Q: The target is the Fe-S cluster assembly iron-binding protein IscA from Sanguibacter, and the binder is a small designed protein of 89 residues.
Target sequence: MRLDGPGVPGNTQETSMLTLTDNARQAVVDLATQAELPADGGLRIAAAEGTPGDFDLALVTEAKTEDEVIDLGSTHVFVEKVTSTVLSDLSLDAEPNGASTAFSLTPQQA
Starting binder, the first parent sequence: QAFEFRMSPGSTVFVDPGLALVMSPDGSEFEAYVNDDKNSLTATLDGNTVTITRKKDASDEEVKKLVEIVKEAIKHAPDPDKYTIIVKD

Predicted complex (target, then binder):
Amino acid sequence: MRLDGPGVPGNTQETSMLTLTDNARQAVVDLATQAELPADGGLRIAAAEGTPGDFDLALVTEAKTEDEVIDLGSTHVFVEKVTSTVLSDLSLDAEPNGASTAFSLTPQQA
Amino acid sequence: QAFEFRMSPGSTVFVDPGLALVMSPDGSEFEAYVNDDKNSLTATLDGNTVTITRKKDASDEEVKKLVEIVKEAIKHAPDPDKYTIIVKD
């Protein structure tokens, strides 16, 4: 008996990962290029130690073992495995901000 | 090993590789991150004044980048016209 929970069997296994908007995908690609990350690198997101509800974001050169990986082609978004469930309720969005890029994490709550 | 910064859901982080500014949703709090972990620059709000404080390790180029990021970030705040930006050594 796995996770068929009572109620709605239609969504048996969600892609329970952080949602990235199209703008966020492009922004991460651009940021990795500007930061000169290697092709195996990307943006890593993990739960902030000691600050419940906050997240640490980092530009990294490779995934950590067991990270969940969102492949963007030329780069990646890495999600700390223990944080993946919490991030599945959030969406990463981005937009240009002059020479910088504005990123936001927003709840997907109704 | 790499450039790291921290944010809350609802906040916005403005990133230009090696430098980040986190702004709260209502524009009442700012936090700057520099890719050396030395707090060589800080950004704080006191009243309506965003104060960028330079430590001795920050270069003029880094200060100029953070000033520009703040100028663009406040355009995303609910009342962008209220802010004054200053730099202190």
């Amino acid at each position: 008996m796995r996770l068929d929970g009572p109620g709605v069997p239609g969504n048996t296994q969600e892609t329970s990962m952080l949602t990235l908007t199209d703008n966020a995908r492009q922004a991460v690609v651009d940021l990795a290029t500007q930061a000169e990350l290697p092709a195996d690198g990307g943006l890593r997101i993990a739960a902030a130690e000691g600050t419940p509800g906050d997240f640490d974001l980092a530009l990294v050169t490779e995934a950590k073992t067991e990270d969940e990986v969102i492949d963007l082609g030329s780069t990646h978004v890495f999600v700390e495995k223990v944080t993946s469930t919490v991030l599945s309720d959030l969406s990463l969005d981005a937009e240009p901000n002059g020479a910088s890029t504005a990123f936001s994490l927003t709840p997907q709550q109704a | 090993q790499a450039f790291e910064f921290r944010m809350s859901p609802g906040s916005t982080v403005f990133v230009d590789p090696g430098l980040a500014l986190v702004m709260s949703p209502d524009g009442s709090e700012f936090e700057a991150y520099v890719n050396d972990d030395k707090n060589s620059l800080t950004a704080t709000l006191d009243g309506n004044t965003v104060t960028i404080t330079r430590k001795k390790d920050a270069s003029d180029e880094e200060v100029k980048k953070l000033v520009e990021i703040v100028k663009e970030a406040i355009k995303h705040a609910p009342d962008p016209d209220k802010y004054t930006i200053i730099v202190k050594d």
Everything said here about structure and binding is computed, not measured in an experiment. The first mutant carries three binder replacements, E4->N, R6->K and S11->V. Does it weaken or strengthen the association of the binder with the target?

A: It weakens it, by a large margin in the prediction. In the parent sequence, binder R6 packs against the target's A48 and D54, hydrogen-bonds to T51 and forms a salt bridge with D56. K6 keeps only the packing. N4 takes away a negative charge that sat near D56, but touches only A58, where E4 also packed on D56. V11 grazes the same target residues as S11. The lost polar contacts of R6 probably outweigh the relief at position 4, though the three replacements came together. The parent sequence stays.

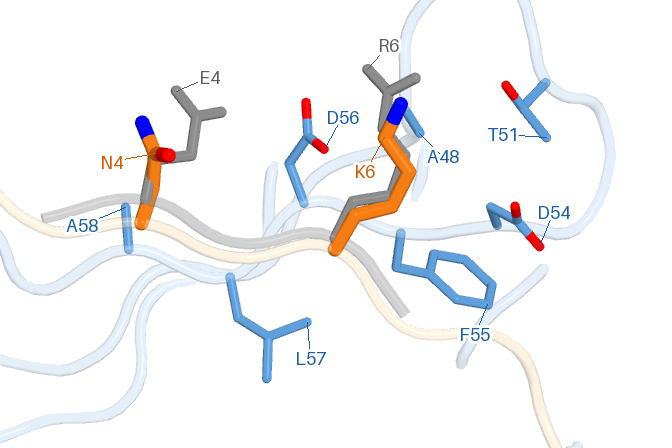
Close-up of R6->K and E4->N near the target's A48, T51, D54, D56 and A58, with the old side chains gray, the new ones orange and the target's residues blue. In every panel, a dashed line is a polar contact in that particular model; the text goes by what most predictions agree on, which may be fewer bonds.

Q: Next, E4->W, R6->E and I69->S in the same parent sequence. Will the target be bound less tightly?

A: Yes, much less tightly, according to the prediction. E6 still packs on the target's A48 and D54 and keeps the hydrogen bond to T51, but its negative charge now lies close to D54 and D56, where R6 had a salt bridge. W4 packs on D56 and A58 just as E4 did. S69 loses the light touch that I69 had on N97 and S100. Charge repulsion at position 6 is a likely contributor, not a proven one. Nothing is carried forward.

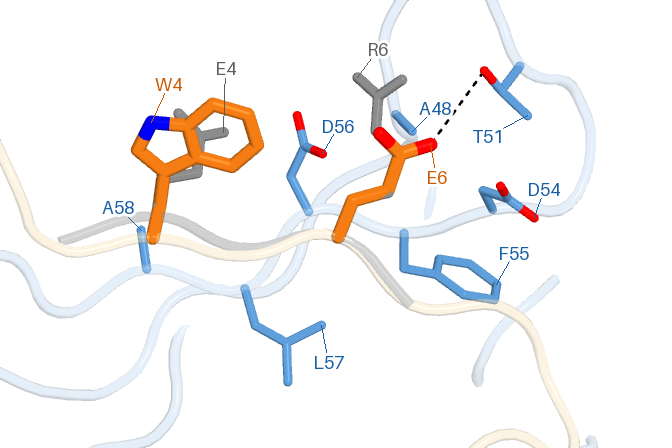
Close-up of R6->E and E4->W near the target's A48, T51, D54, D56 and A58.

Q: Now S8->P, V13->A and H76->K. Pick the right word for this mutant's binding: stronger or weaker?

A: Stronger, by prediction, and all three replacements join the parent sequence. H76, on the binder's helix, hydrogen-bonds to the target's E95 and N97; K76 gives up those bonds, packs on both residues and forms a salt bridge with E95. P8 packs on D54 where S8 hydrogen-bonded to it. A13 keeps the backbone hydrogen bond with F103 but loses V13's side-chain packing there. Binder G10 also loses its backbone bond with L105. A positive charge facing E95 may account for some of the gain, but the three effects can't be separated.

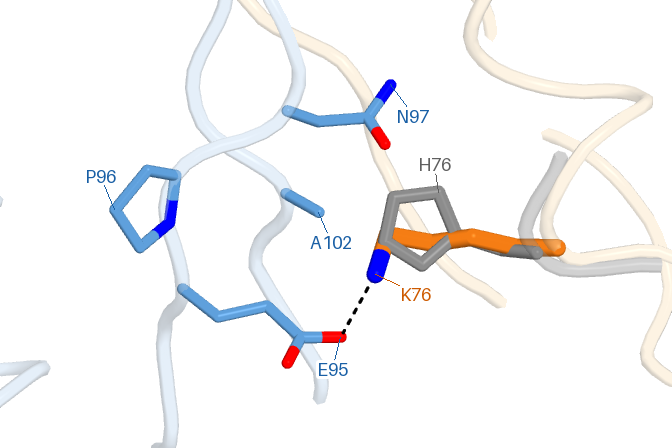
Close-up of H76->K near the target's E95, N97 and A102.

Q: F5->M and V15->S come next. Does this pair confer improved recognition of the target?

A: No, predicted recognition becomes much worse. M5 keeps everything listed for F5: the backbone hydrogen bond with the target's L57 and packing on the same residue. S15 keeps V15's backbone bond with T101 and its packing on F103, but no longer packs on L31. Serine is smaller and more polar than valine, which may suit this greasy spot less well. Still, F5->M could share the blame, so the parent sequence stands.

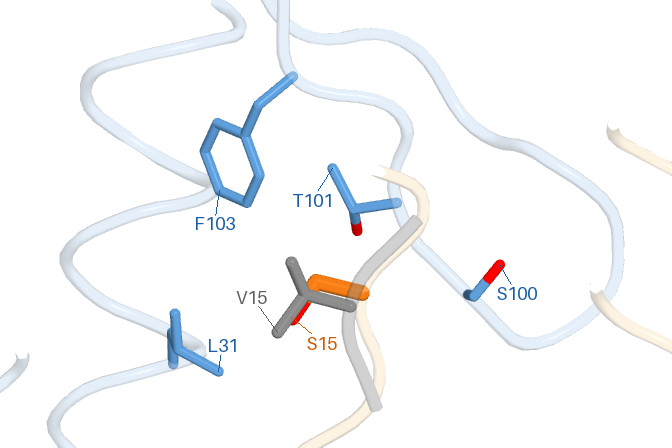
Close-up of V15->S near the target's L31, T101 and F103.

Q: What about E4->H with V15->M? Does the pair compromise recognition of the target?

A: Yes, recognition is plainly compromised in the prediction. M15 holds all of V15's contacts, with L31, F103 and the backbone of T101. H4 still packs on the target's A58 and no longer sets a negative charge beside D56. Yet the neighboring binder residue R6 loses its salt bridge with D56, which may explain part of the drop. Neither replacement is kept.

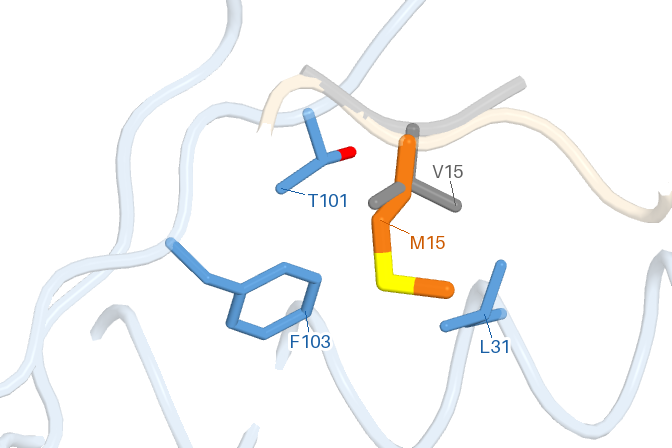
Close-up of V15->M near the target's L31, T101 and F103.

Q: Tell me what E4->D, R6->F and P8->K together do to affinity for the target.

A: They leave the predicted affinity about unchanged, so the parent sequence is retained. F6 gives up R6's hydrogen bond to T51 and salt bridge with D56, packing instead on the target's A48 and D56. K8 packs on D54, as P8 did, and adds a salt bridge with it. D4 remains a negative charge near D56. One reading is that K8 restores some of the charge pairing lost at position 6, leaving a near balance. The backbone bond between binder G10 and L105 also returns.

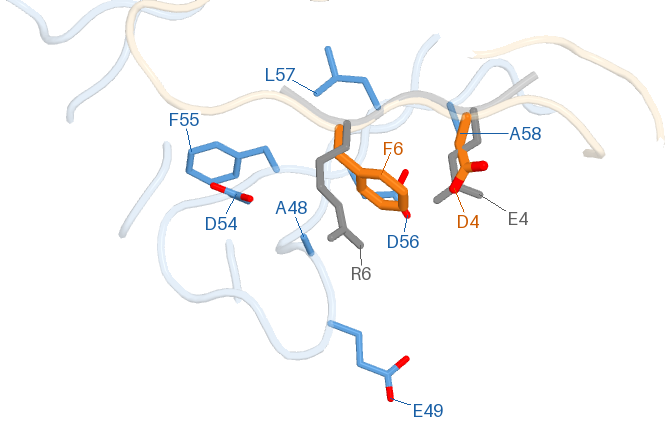
Close-up of R6->F and E4->D near the target's A48, D54, D56 and A58.

Q: Q1->F and F5->H. Does this mutant weaken or strengthen the association?

A: It weakens it greatly, by prediction. In the parent sequence, F5 packs on the target's L57 and shares a backbone hydrogen bond with it, while Q1 only grazes L59. For the mutant, the model can't place the binder reliably, so there are no new contacts to interpret. Histidine is more polar than phenylalanine and may be a poor partner for L57, but that is only a guess. The parent sequence stays.

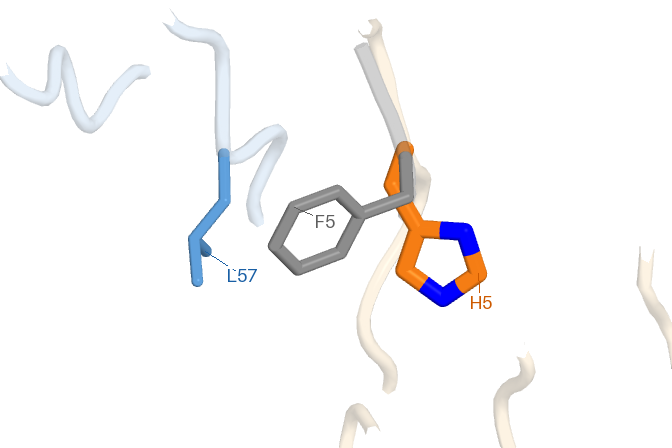
Close-up of F5->H near the target's L57.

Q: Will the target be bound less tightly after A2->L and E72->D?

A: No, more tightly, the prediction says, and both replacements enter the parent sequence. A2 merely brushes the target's L59. L2 packs on L37 and T61 and gains a backbone hydrogen bond with L59. On the helix, E72 packs on G98, while D72 packs on N97 and bonds to it through its own backbone. Leucine's larger greasy side chain likely helps at the strand's start, but the contribution of D72 can't be told apart from it.

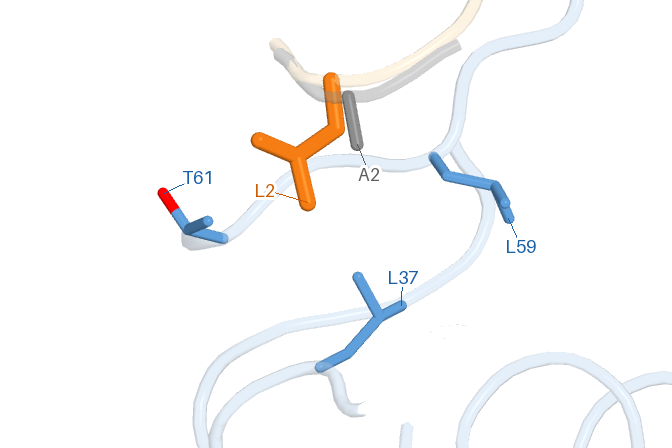
Close-up of A2->L near the target's L37, L59 and T61.

Q: Take V15->A and D72->E, the second of which returns position 72 to its starting residue. Stronger or weaker?

A: Weaker, and plainly so in the prediction. A15 keeps the backbone bond with the target's T101 and the packing on F103, but loses L31. E72 packs on N97 and G98 without D72's backbone bond to N97. Alanine's smaller side chain fits the loss of L31, and both positions may contribute to the decline. Valine and aspartate remain.

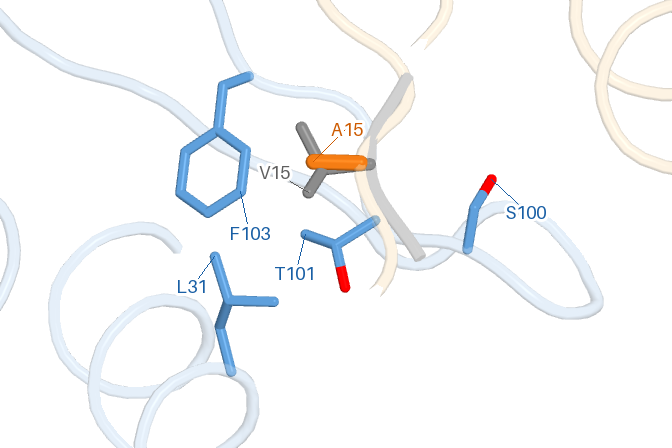
Close-up of V15->A near the target's L31, T101 and F103.

Q: Does a mutant with E4->M and P17->K confer improved recognition of the target?

A: Yes, predicted recognition improves, and both replacements are carried forward. M4 packs on the target's D56 and A58, as E4 did, but without a negative charge close to D56. Removing that repulsion is a reasonable explanation. P17 packs on L31, Q34 and A35, whereas K17 only skims Q34, so contact is lost there without spoiling the overall result.

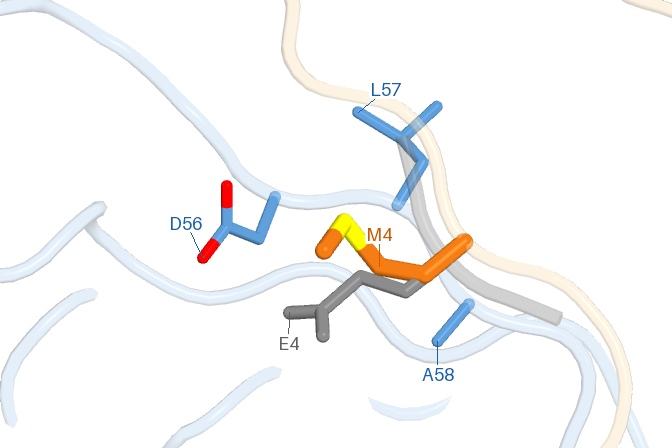
Close-up of E4->M near the target's D56 and A58.

Q: F3->M, R6->W and M7->W. Does this trio compromise recognition of the target?

A: Yes, severely, in the prediction. W7 reaches more of the target than M7 does, adding L92, F103 and L105 to L57 and S104. M3 keeps F3's packing and backbone bond at L59. W6 packs on D54 and hydrogen-bonds to it, but loses R6's packing on A48 and its salt bridge with D56. That lost charge pairing may matter more than the added contact at position 7. The parent sequence is unchanged.

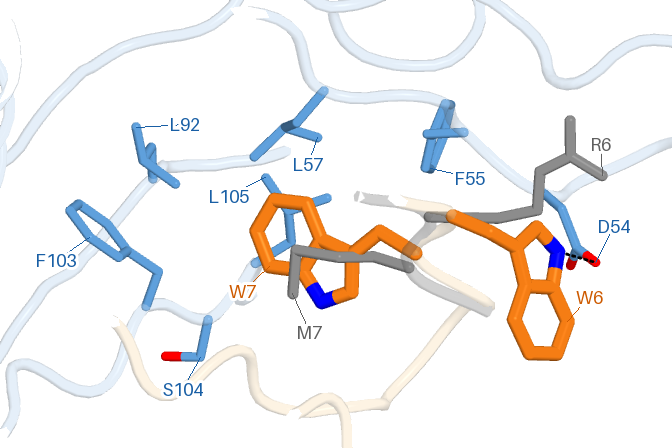
Close-up of M7->W and R6->W near the target's D54, L57, L92, F103 and L105.

Q: Tell me what L2->W, M7->F and K17->Q do to affinity.

A: They lower it plainly, by prediction. W2 packs on the target's L59 but loses both the contact with L37 and the backbone bond with L59 that L2 makes. F7 gains packing on F103 and L105, and Q17 grazes Q34 much as K17 does. The losses at position 2 are a plausible cause, since the other two sites lose nothing listed. None of the three is adopted.

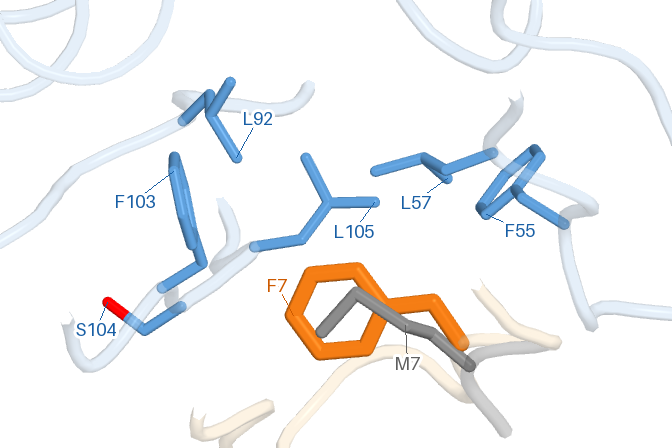
Close-up of M7->F near the target's L57, F103, S104 and L105.

Q: M4->W and F14->N. Does this mutant weaken or strengthen the association?

A: It does neither; the predicted binding is about equal. W4 packs on the target's D56 and A58, exactly as M4 does. F14 packs on N97 and A102; N14 keeps A102 and hydrogen-bonds to N97 and S100. Polar contacts seem able to stand in for the aromatic packing here, at least alongside W4. With no gain, the parent sequence is kept.

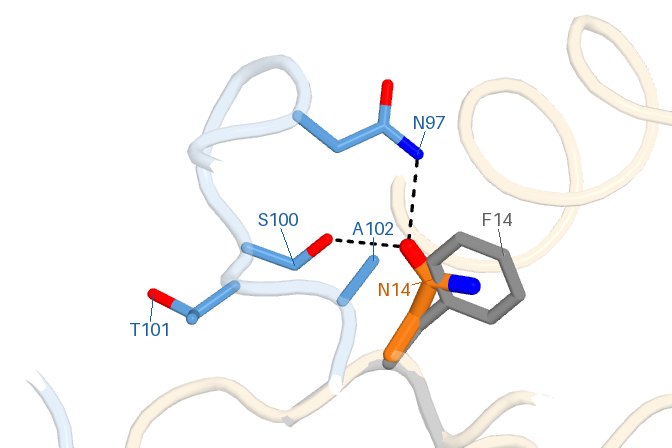
Close-up of F14->N near the target's N97, S100 and A102.

Q: Will the target be bound less tightly after F3->Y and R6->Y?

A: Yes, much less tightly, in the prediction. Y3 retains F3's packing and backbone bond at the target's L59. Y6 packs on A48 and D56 but can't replace R6's salt bridge with D56, and it loses D54. Binder M4 also stops packing on D56. The missing positive charge is the likeliest reason visible in the contacts, though Y3 isn't cleared. Both are dropped.

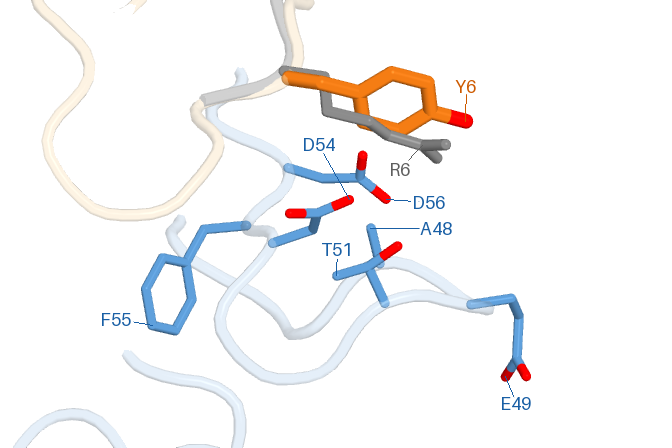
Close-up of R6->Y near the target's A48, D54 and D56.

Q: A13->S with V15->F: stronger or weaker?

A: Weaker, plainly, by prediction. S13 keeps the backbone bond with the target's F103. F15 keeps the bond with T101 and the packing on F103, and even adds L31. The listed contacts therefore don't explain the decline. The parent sequence carries on as before.

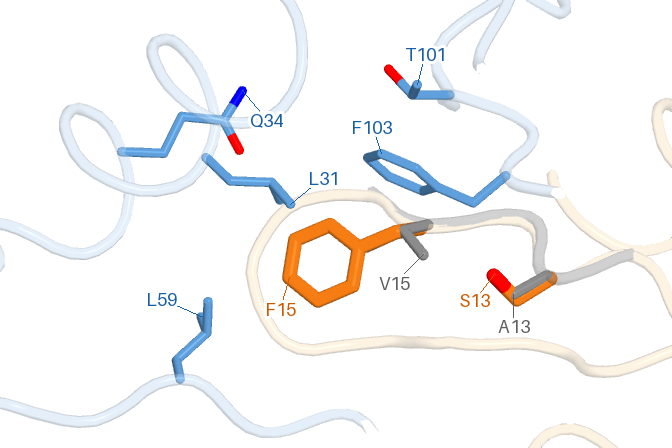
Close-up of V15->F and A13->S near the target's L31, T101 and F103.

Q: Does combining T12->S, F14->L and V15->T confer improved recognition?

A: No, predicted recognition is far worse. T12 packs on the target's A102, while S12 only skims F103 and S104. L14 matches F14's contacts with N97 and A102. T15 keeps V15's contacts and adds a side-chain hydrogen bond to the backbone of T101. Binder D72 loses its backbone bond to N97. The smaller serine may cost some packing, but that seems too little to explain so large a drop. All three are set aside.

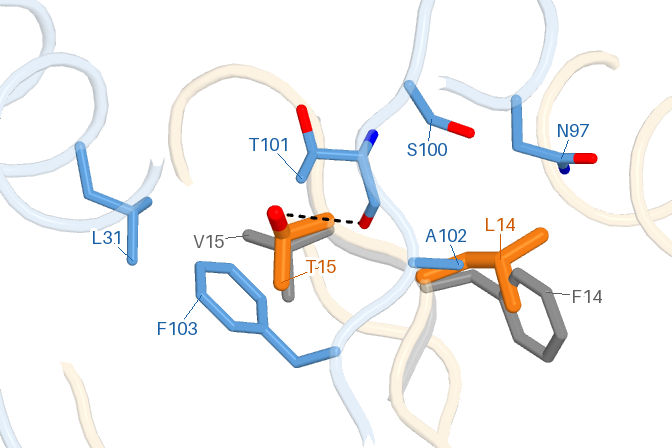
Close-up of V15->T and F14->L near the target's N97, T101, A102 and F103.

Q: Do L2->M, R6->L and F14->E compromise recognition of the target?

A: Yes, heavily, in the prediction, and the mutant's placement on the target is too uncertain to read contacts from. What is at stake is clear from the parent sequence: L2 packs on L37 and bonds with L59, R6 pairs with D56, and F14 packs on N97 and A102. Leucine can't form R6's salt bridge, a likely part of the problem. The parent sequence remains.

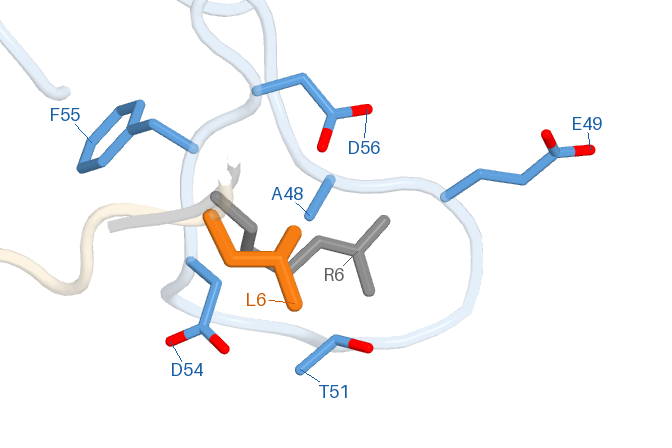
Close-up of R6->L near the target's A48, D54 and D56.

Q: Tell me what F3->L and V15->D do to affinity.

A: They lower it greatly, by prediction, again without a dependable placement. F3 packs on the target's L59, and V15 packs on F103; each also makes a backbone bond at its site. Aspartate would put a negative charge beside greasy F103, which is probably unfavorable, but F3->L may contribute too. Neither is retained.

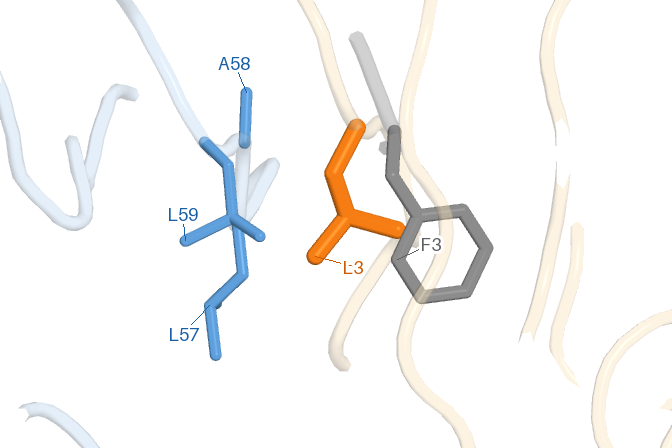
Close-up of F3->L near the target's L57, A58 and L59.

Q: Last, P8->R, S11->M and I69->Y. Does this mutant weaken or strengthen the association?

A: It weakens it strongly, in the prediction. R8 packs on the target's D54, as P8 does, with no salt bridge found. M11 and Y69 make only glancing contact, like the residues they replace. Elsewhere, binder D72 loses both its packing on N97 and its backbone bond there, which may be part of the cost. How the replacements would cause that isn't evident. The parent sequence is final.

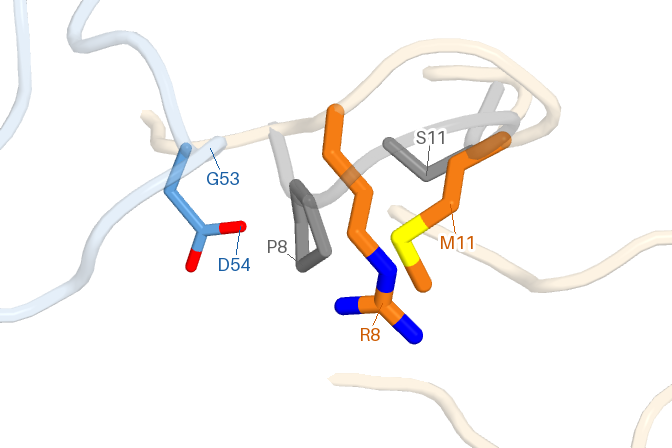
Close-up of P8->R and S11->M near the target's G53 and D54.

Q: Which sequence is the overall best, then, and what does this target want from a binder?

A: The best is the parent sequence left by the E4->M and P17->K mutant, with predicted binding much stronger than the starting design's. It differs from the start by A2->L, E4->M, S8->P, V13->A, P17->K, E72->D and H76->K.
Final binder: QLFMFRMPPGSTAFVDKGLALVMSPDGSEFEAYVNDDKNSLTATLDGNTVTITRKKDASDEEVKKLVEIVKDAIKKAPDPDKYTIIVKD

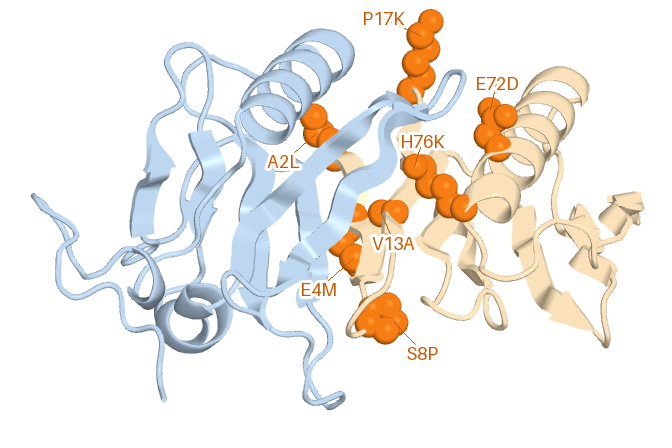
The whole final complex, with the target pale blue, the binder pale orange and the side chains that differ from the start shown as orange spheres.

Q: And the lessons, position by position?

A: The predictions favor a binder strand lined with greasy side chains along the target's F55 to L59, with charges placed to match. At position 6, they favor arginine, facing D54 and D56: lysine, glutamate, tryptophan, tyrosine and leucine all appear in much weaker mutants, and phenylalanine only held level alongside K8. At position 4, an uncharged, greasy methionine looks better than glutamate near D56; tryptophan gave mixed results.

Keep phenylalanine at positions 3 and 5, by L59 and L57, and leucine at position 2, since every later change there accompanied a loss. Keep valine at position 15, by F103: smaller, larger, polar and charged substitutes all came with weaker predictions. Position 14 suits phenylalanine, with asparagine a possible alternative. On the helix, lysine at 76 suits E95, and aspartate at 72 suits N97.

Avoid negative charge near D54 and D56, and don't count on extra contact alone: bulkier residues at position 7 touched more of the target in mutants that still fared worse. Because the replacements were always tested in groups, each of these preferences is a lead, not a settled rule.